Designing an antibody Fv against a STAS domain protein

The target is a STAS domain protein from Archaea.

Target sequence: MEIREKAIGDVYIVSIEGRMDTANSKDVESRLDQVIEDKREKMLIDLAGVDYISSVGLRVLLASLKRHRERRGKMALISLQPFVQDVFRITGLEKIFPIYSSEAEAMACFKPNDAENCSNP

Starting binder, with VH and VL each numbered sequentially: VH: EVQLVESGGGLVQPGGSLKLSCAASGFDFYFTLVNWVRQAPGKGLEWVARIQNKEFSGDTYYADSVKDRFTISRDDSKNTAYLQMNNLKTEDTAVYYCARPPVEGYLAFDYWGQGTLVTVSS VL: QTVVTQEPSLTVSPGGTVTLTCGSSTGAVEEWRSVNWVQQKPGQAPRGLIGSSSNRVSGTPARFSGSLLGGKAALTLSGVQPEDEAEYYCLLLSLSRNVFGGGTKLTVL

Structure prediction before any mutation:
């Protein structure tokens, strides 16, 4: 499993490649915790490379979302693969997470003047 | 080892009430979606109800046949789900199973309890 | 009201191949969020075989294969064994409800 990070303006993007199983999700948690400790207010988690997620992986994403919201920050997910999308749909997590099909779509929703026009299920 | 143990079944008259329990062990109950499924004697499986875990929504869903009569609930501190059944009818006679679709198992209903028999008869 | 339709019964010889199908009255099966296959042997509790249309549960023999074909779900058994004699249910999942098919009784002669 690989984790890559980049910044585009004031938006921090964390890209994950591989399976978010029980063992690997701890590494993701540590990286997301560091982003929060670095006080990044806007974060995207790119799941294009993730073909499997465990309940521990879901817990890490949900904890990160809650921590960002407590700091009045924004967090969204992008590019869910089919199985991961099925999980979010069945569990109802689509109603909790902002989810976009692409980085470009998500970036449009993080602009202050355009945030109110975003499609958010 | 994963275990689901149903209890609370028995004989009840039409119009009566029963509360079923599903005690879980061997897995993280907190993040589990819990389902009740029933099987009338000699018949197929019928989904009854589902409760989401609280982190995801806590929402409850019901089959049309039991809506407004049955209530599913959970107590995460006891690793237990419940099915409160009110205004029971003879067609509610069935073995009641609890089951879960774990994310790790690709949302399959991998483990089922042994079931508890509910008989609704005069 | 969604009805999920399966063949009521099928017969196959040991070592043969059989395909069970599962259709939804309200559209293509692909429109559901997940498809399960469940096995029940006489006098036993049900057992999950396949989740998310094609993923075998741990312990499901490799001779069981799940797929989506022409708007229906399919369970294919290749090299059928006598112990595969059972009732097979498909289950269509969504956020708001789950619906079982009527079941297929598989006889192995």
């Amino acid at each position: 499993m690989e984790i890559r990070e980049k910044a585009i303006g004031d938006v921090y993007i964390v890209s994950i490649e591989g399976r978010m199983d029980t063992a690997n999700s701890k590494d993701v948690e540590s990286r997301l915790d560091q982003v929060i400790e670095d006080k990044r207010e806007k974060m995207l988690i790119d799941l294009a490379g993730v073909d499997y997620i465990s309940s521990v992986g879901l817990r890490v994403l949900l904890a990160s979302l809650k921590r960002h919201r407590e700091r009045r920050g924004k967090m969204a997910l992008i590019s869910l693969q089919p199985f991961v999308q099925d999980v979010f749909r069945i569990t109802g997590l689509e109603k909790i997470f902002p989810i976009y099909s692409s980085e470009a779509e998500a970036m449009a929703c993080f602009k202050p003047n355009d945030a109110e026009n975003c499609s958010n299920p | 080892e994963v275990q689901l143990v149903e209890s609370g079944g028995g004989l009840v008259q039409p119009g009566g009430s029963l509360k079923l329990s599903c005690a879980a062990s061997g897995f993280d109950f907190y993040f589990t979606l819990v389902n009740w499924v029933r099987q009338a004697p000699g018949k197929g499986l019928e989904w009854v109800a589902r409760i989401q875990n609280k982190e995801f929504s806590g929402d409850t869903y019901y089959a049309d046949s039991v809506k407004d009569r049955f209530t599913i609930s959970r107590d995460d501190s006891k690793n237990t789900a419940y099915l409160q059944m009110n205004n029971l009818k003879t067609e509610d006679t069935a073995v009641y199973y609890c089951a879960r679709p774990p994310v790790e198992g690709y949302l399959a209903f991998d483990y089922w309890g042994q079931g508890t028999l509910v008989t609704v008869s005069s | 009201q969604t009805v999920v339709t399966q063949e009521p019964s099928l017969t196959v010889s040991p070592g043969g191949t059989v395909t069970l199908t599962c259709g939804s009255s309200t559209g293509a099966v692909e429109e559901w969020r997940s498809v399960n296959w469940v096995q029940q042997k006489p006098g036993q509790a049900p057992r999950g075989l396949i989740g998310s249309s094609s993923n075998r549960v741990s312990g499901t023999p490799a001779r069981f294969s799940g797929s989506l074909l022409g708007g229906k779900a399919a369970l294919t058994l290749s090299g059928v064994q006598p112990e595969d004699e059972a009732e097979y249910y498909c289950l269509l999942l969504s956020l708001s409800r789950n619906v079982f098919g009527g079941g297929t009784k598989l006889t192995v002669l």

All structures and effects on binding here are a prediction model's estimates, presumably reasonable but not measured.

1. What does VH N53I+Y106F+A108G do? In the starting design, VH Tyr106 rests against target Tyr52 and Phe83, while VH Asn53 and Ala108 make no consistent contact. Result: Predicted binding is greatly reduced. The binder shifts, bringing VH Phe106 against target Leu58, Val87 and Thr91, and VH Ile53 against Thr91 too. VH Glu104 loses its backbone hydrogen bond to target Tyr52. The missing hydroxyl or the flexible glycine may unsettle CDR-H3, but their effects cannot be separated.

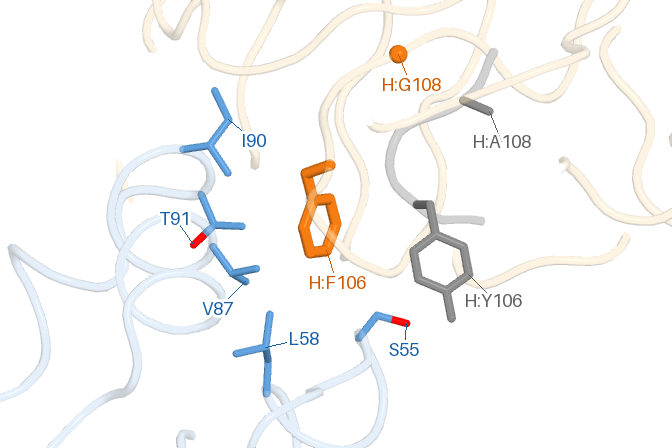
VH Y106F+A108G near target Ser55, Leu58, Val87, Ile90 and Thr91, with the old binder overlaid on the new pose (old side chains gray, new orange, target blue). These views use one predicted model apiece and draw its polar contacts as dashes; only those that persist from model to model count as bonds in the text.

2. How does VH Y106E+L107E with VL R33L fare? VH Tyr106 meets target Tyr52 and Phe83, and VH Leu107 meets target Asp86, Val87 and Ile90. VL Arg33 lies against target Arg89 and Ile90 and forms a salt bridge with Glu94. Result: Predicted binding is sharply reduced. The model cannot place this candidate reliably, plausibly because two negative charges now face a largely hydrophobic surface.

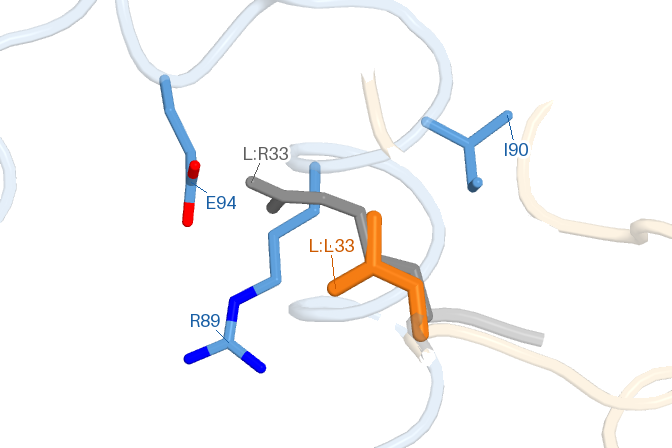
VL R33L, overlaid on the earlier pose, with target Arg89, Ile90 and Glu94.

3. What follows from VH L33S+L107M with VL S52L? VH Leu33 grazes target Ile90 and Thr91, VH Leu107 covers target Asp86, Val87 and Ile90, and VL Ser52 hydrogen-bonds to that aspartate. Result: There is a large reduction in predicted binding, and no dependable pose emerges. Leucine cannot supply serine's side-chain hydrogen bond, which may contribute alongside the altered hydrophobic fit.

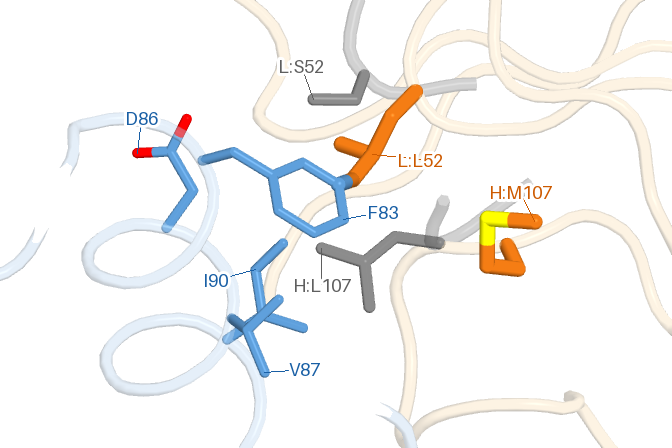
VH L107M and VL S52L with target Phe83, Asp86, Val87 and Ile90.

4. What happens with VH Q52G+E104D and VL L95I? VH Gln52 hydrogen-bonds to the backbone of target Ile90 and Thr91. VH Glu104 touches target Ser54 and hydrogen-bonds to Tyr52 and Ser55, while VL Leu95 skims target Arg89, Ile90, Gly92 and Lys95. Result: Predicted binding is essentially unchanged, and the swaps are not kept. VH Asp104 preserves the glutamate's contacts, but the VH Gln52 bonds disappear, as do polar links to target Asp86 and Glu94. New contacts may compensate, including VL Ile95 with target Arg89 and VH Tyr30 with target Arg59 and Leu62.

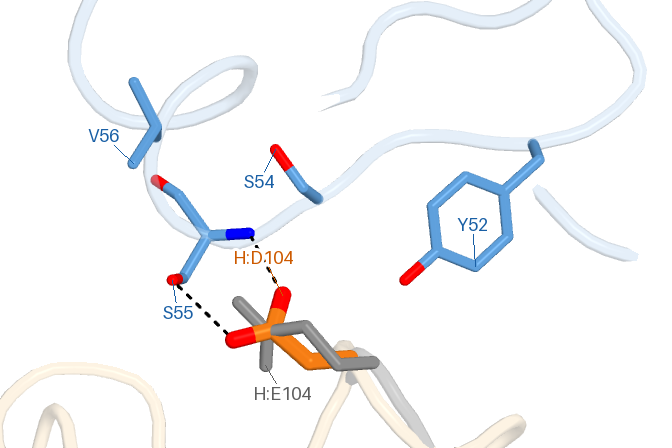
VH E104D with target Tyr52, Ser54, Ser55 and Val56.

5. What is the effect of VH R50N+F56R with VL S52T? VH Arg50 brushes target Ile90, VH Phe56 sits against target Thr91 and Leu93, and VL Ser52 hydrogen-bonds to target Asp86. Result: Predicted binding is greatly reduced, and the binder's placement becomes uncertain. A charged arginine probably suits the phenylalanine's nonpolar site poorly, although the other swaps may share responsibility.

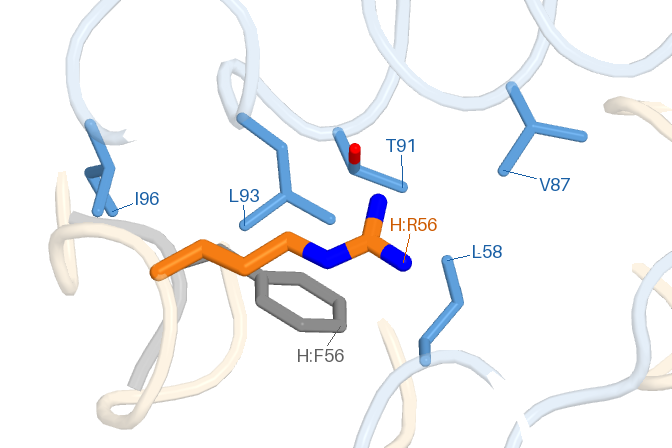
VH F56R, overlaid on the earlier pose, with target Leu58, Val87, Thr91, Leu93 and Ile96.

6. What does VL R33Y do alone? VL Arg33 pairs with target Glu94 and touches Ile90, but also lies against the like-charged target Arg89. Result: The swap reduces predicted binding. Tyrosine keeps contact with target Arg89 and Ile90 but cannot form the salt bridge. In this setting, losing that attraction seems to outweigh relieving the repulsion.

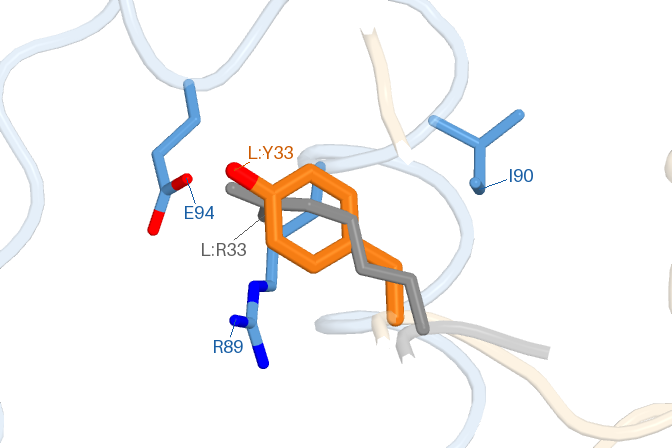
VL R33Y with target Arg89, Ile90 and Glu94.

7. How does VH Y106M compare? It replaces the ring that lies against target Tyr52 and Phe83. Result: Predicted binding is reduced. VH Met106 finds no lasting contact, and VL Ser52 loses its hydrogen bond to target Asp86. Hydrophobicity alone appears insufficient here, perhaps because a flat ring fits aromatic neighbours better than a flexible chain does.

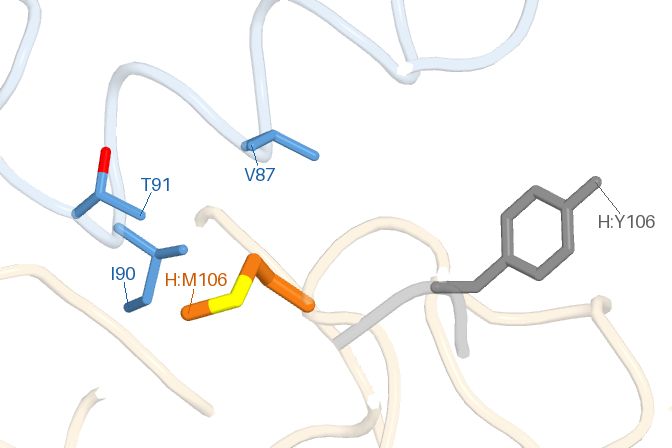
VH Y106M with target Val87, Ile90 and Thr91, the old binder overlaid on the new pose.

8. What comes of VH N53I+E55D with VL R33Y? VH Asn53 has no regular partner, VH Glu55 forms a salt bridge with target Lys66, and VL Arg33 contacts target Arg89, Ile90 and Glu94. Result: Predicted binding is improved, and this becomes the best design so far, with all three swaps carried forward. The new side chains make little contact: VH Ile53 stays clear, VH Asp55 grazes target Leu62, and VL Tyr33 skims target Asp86 and Arg89. Elsewhere, VH Leu33 settles against target Ile90, VH Phe56 reaches target Leu62, and VL Ser34 hydrogen-bonds to target Asp86. The benefit may therefore be indirect. Since VL R33Y alone was unfavorable, one or both VH swaps probably matter.

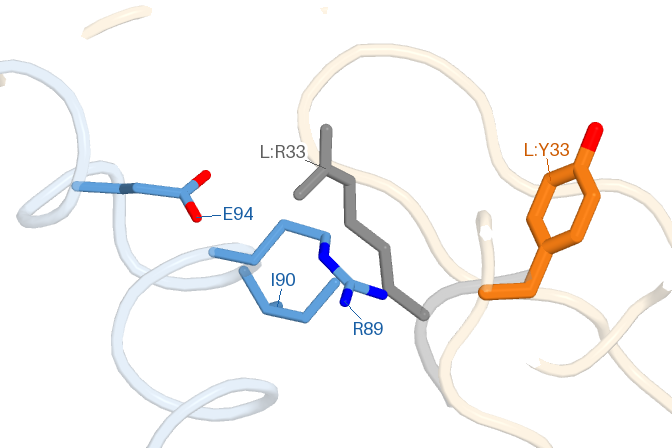
VL R33Y with target Arg89, Ile90 and Glu94.

9. What does VH F31T+L107D with VL S34R do? VH Phe31 leans on target Arg59, VH Leu107 covers target Asp86, Val87 and Ile90, and VL Ser34 hydrogen-bonds to that aspartate. Result: Against the best design so far, predicted binding is sharply reduced. No reliable pose is found. Among the possible causes, VH Asp107 would put a negative charge beside target Asp86 while removing hydrophobic contact.

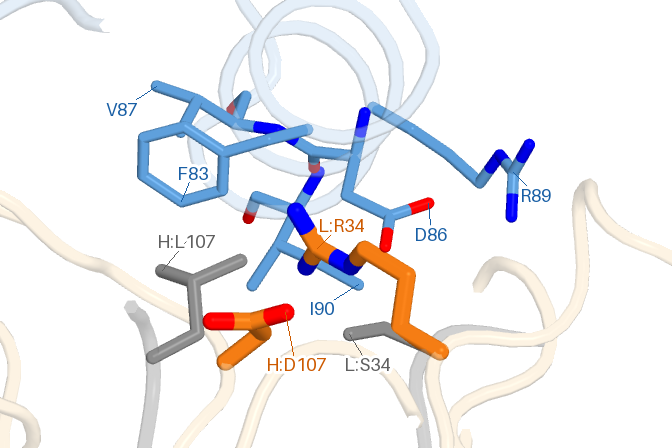
VL S34R and VH L107D, overlaid on the earlier pose, with target Phe83, Asp86, Val87, Arg89 and Ile90.

10. How does VH V103I fare? VH Val103 nestles against target Ser54, Leu58 and Val87. Result: Predicted binding is about the same, so valine stays. Isoleucine keeps those contacts and adds target Thr91, while VL Ser52 loses touch with target Phe83. The site seems to accommodate an extra carbon without rewarding it.

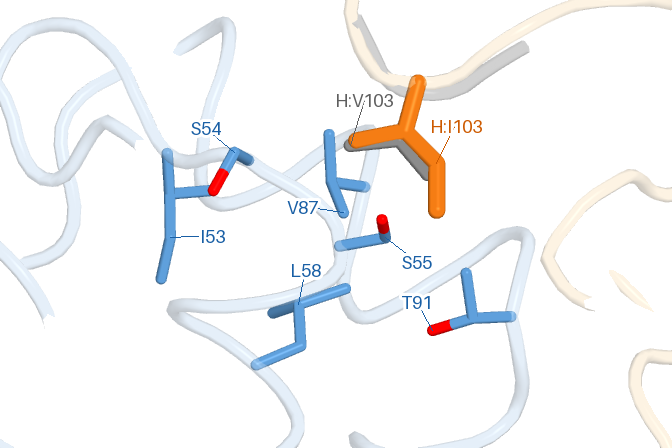
VH V103I with target Ile53, Ser54, Ser55, Leu58, Val87 and Thr91.

11. What happens with VH F31D+F56W and VL L95F? VH Phe31 touches target Arg59, VH Phe56 meets target Leu62, Thr91 and Leu93, and VL Leu95 lies along target Lys95. Result: This candidate has reduced predicted binding. VH Asp31 gains a salt bridge to target Arg59, VH Trp56 adds target Leu58, and VL Phe95 retains the lysine contact. However, VL Ser34 loses its hold on target Asp86. The bulkier side chains may disturb the fit enough to outweigh the gains.

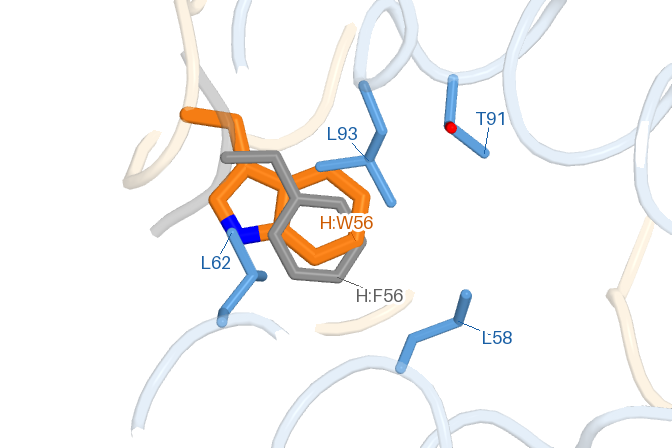
VH F56W with target Leu58, Leu62, Thr91 and Leu93.

12. What follows from VH F56L with VL E31W+W32E? VH Phe56 rests on target Leu62, Thr91 and Leu93, while VL Glu31 and Trp32 only brush target Arg89. Result: Predicted binding is practically unchanged, and the swaps are dropped. VH Leu56 contacts target Leu62, Leu93 and Ile96, and both VL positions remain peripheral. This suggests that the patch accepts a nonaromatic hydrophobic side chain.

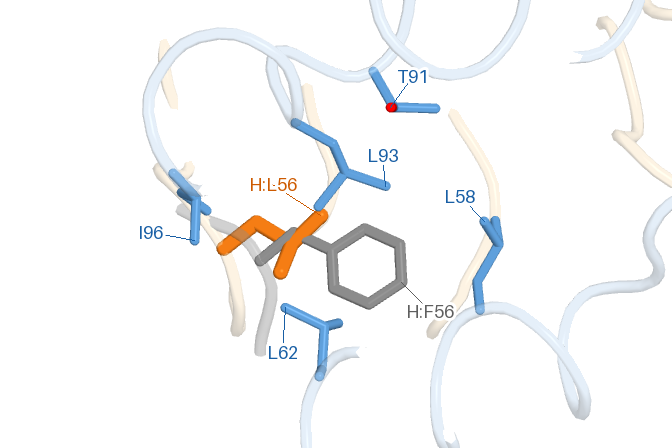
VH F56L with target Leu58, Leu62, Thr91, Leu93 and Ile96.

13. What is the effect of VH Y106F with VL L93Q+L95D? VH Tyr106 contacts target Tyr52 and Phe83, VL Leu93 grazes target Ile90, and VL Leu95 meets target Lys95. Result: Predicted binding is greatly reduced. VH Phe106 keeps both aromatic partners and VL Gln93 presses on target Ile90, but VL Asp95 leaves the lysine without forming a salt bridge. The hydrogen bond from VL Ser34 to target Asp86 also goes. The missing hydroxyl, the more polar CDR-L3 or both could be responsible.

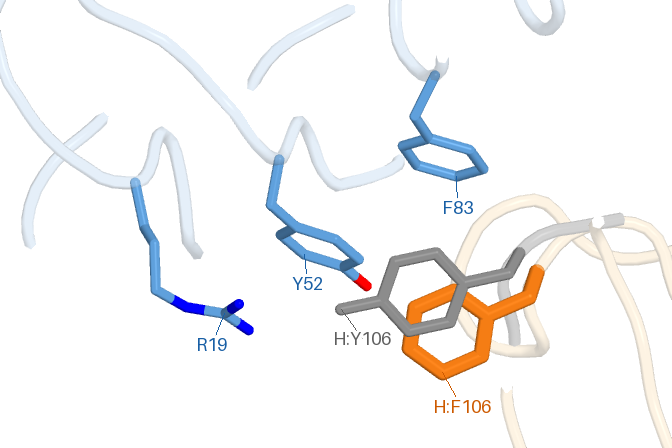
VH Y106F with target Arg19, Tyr52 and Phe83.

14. What does VH Y106I do alone? A branched side chain replaces the ring facing target Tyr52 and Phe83. Result: A large reduction in predicted binding follows. Isoleucine retains only target Phe83. VH Val103 also loses target Ser54 and Val87, and VH Glu104 loses its bond to the backbone of target Ser55. The tyrosine therefore seems to help position the rest of CDR-H3.

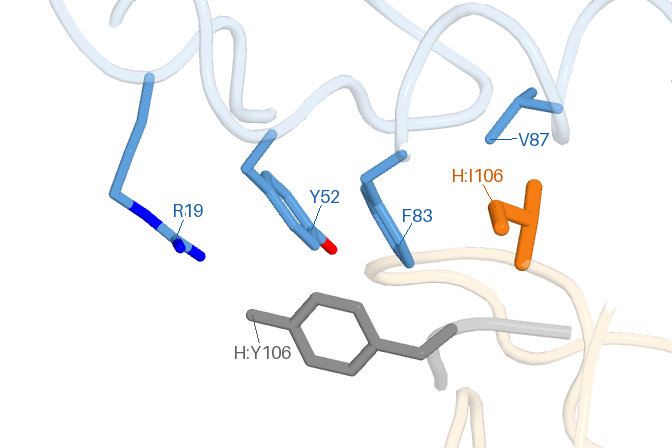
VH Y106I with target Arg19, Tyr52, Phe83 and Val87.

15. How does VH F31A compare? The ring of VH Phe31 lies against target Arg59. Result: Predicted binding is improved, and the swap joins the best design so far. Alanine only skims target Ser55 and Arg59, but VH Tyr30 now rests against that arginine and VH Asp55 forms a salt bridge with it. Removing the ring probably gives these partners access. The earlier threonine and aspartate here came with other swaps, so neither tested size alone.

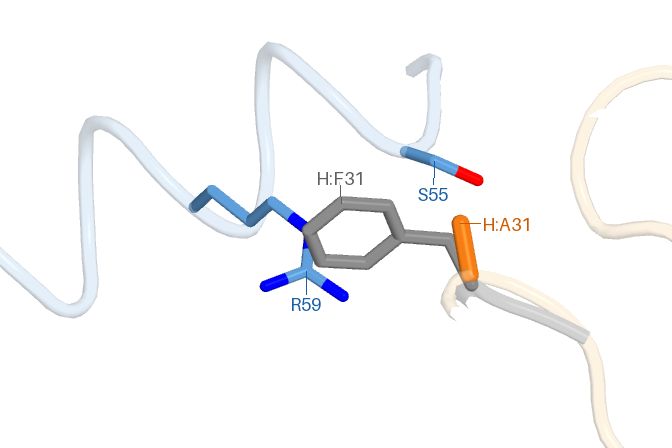
VH F31A with target Ser55 and Arg59.

16. What comes of VH P102S? VH Pro102 sits in CDR-H3 without consistently touching the target. Result: Predicted binding is reduced, so proline stays. Serine makes no lasting contact either, and the contacts do not explain the loss. Proline's rigid backbone may help hold the loop in shape.

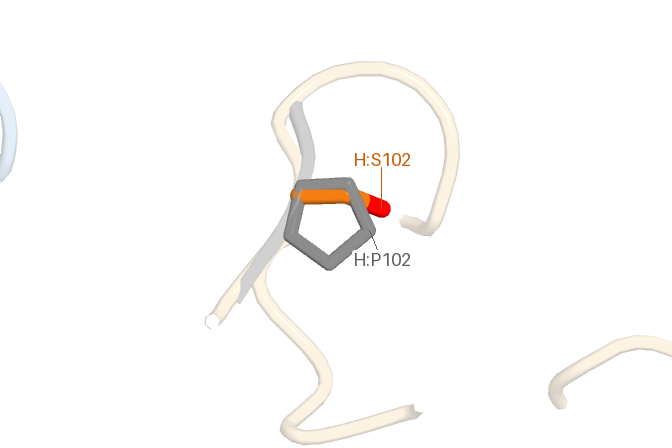
VH P102S, with no target residue near enough to draw.

17. What happens with VH Y30S? VH Tyr30 rests against target Arg59. Result: Predicted binding is roughly unchanged, and tyrosine is retained. VH Ser30 makes a backbone hydrogen bond to the same arginine, which may offset the lost ring contact.

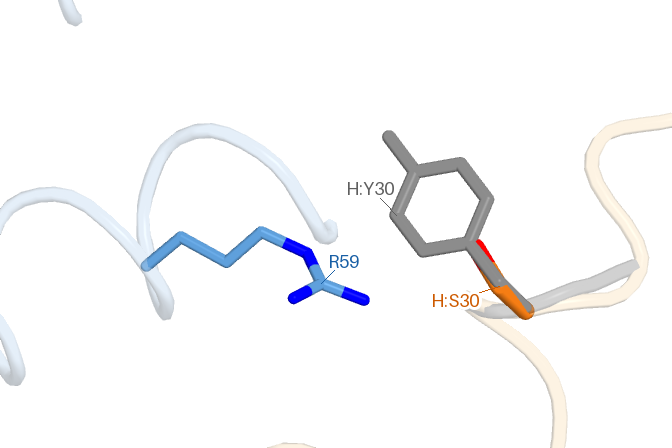
VH Y30S with target Arg59.

The best design overall is candidate 15, carrying VH F31A+N53I+E55D and VL R33Y. Its predicted binding is greatly improved over the start, and its interface is modelled with confidence.

Final sequence: VH: EVQLVESGGGLVQPGGSLKLSCAASGFDFYATLVNWVRQAPGKGLEWVARIQIKDFSGDTYYADSVKDRFTISRDDSKNTAYLQMNNLKTEDTAVYYCARPPVEGYLAFDYWGQGTLVTVSS VL: QTVVTQEPSLTVSPGGTVTLTCGSSTGAVEEWYSVNWVQQKPGQAPRGLIGSSSNRVSGTPARFSGSLLGGKAALTLSGVQPEDEAEYYCLLLSLSRNVFGGGTKLTVL

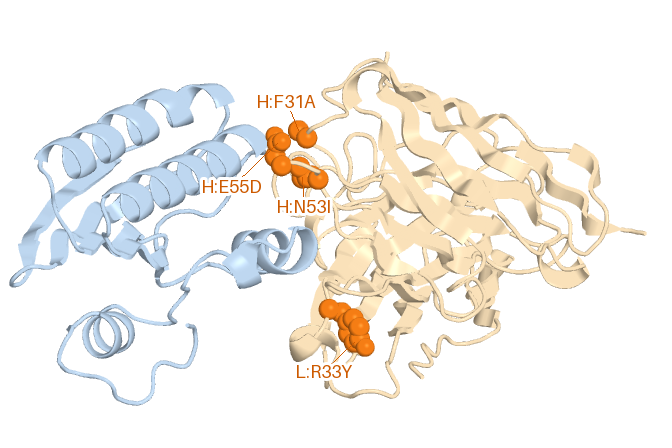
The final complex, with the target pale blue, the binder pale orange and side chains that differ from the start as orange spheres.

For this target, the predictions favor a well-preserved CDR-H3. Its clearest preference is VH Tyr106 against target Tyr52 and Phe83, since every candidate replacing it has reduced predicted binding. Around it, they favor VH Pro102, valine or isoleucine at VH 103 against target Leu58 and Val87, glutamate or aspartate at VH 104 to hydrogen-bond with target Ser55, and VH Leu107 over target Val87 and Ile90.

Outside that loop, they favor a hydrophobic side chain at VH 56 against target Leu62 and Leu93, and small hydrogen-bond donors, VL Ser34 and Ser52, beside target Asp86. Alanine at VH 31 appears to let VH Asp55 pair with target Arg59. VL Tyr33 is supported only together with VH Ile53 and Asp55.

The predictions argue against nonaromatic residues at VH 106 and against loosening the loop at VH 102. Charges at VH 56, 106 or 107 also look best avoided, although each was tested only alongside other swaps.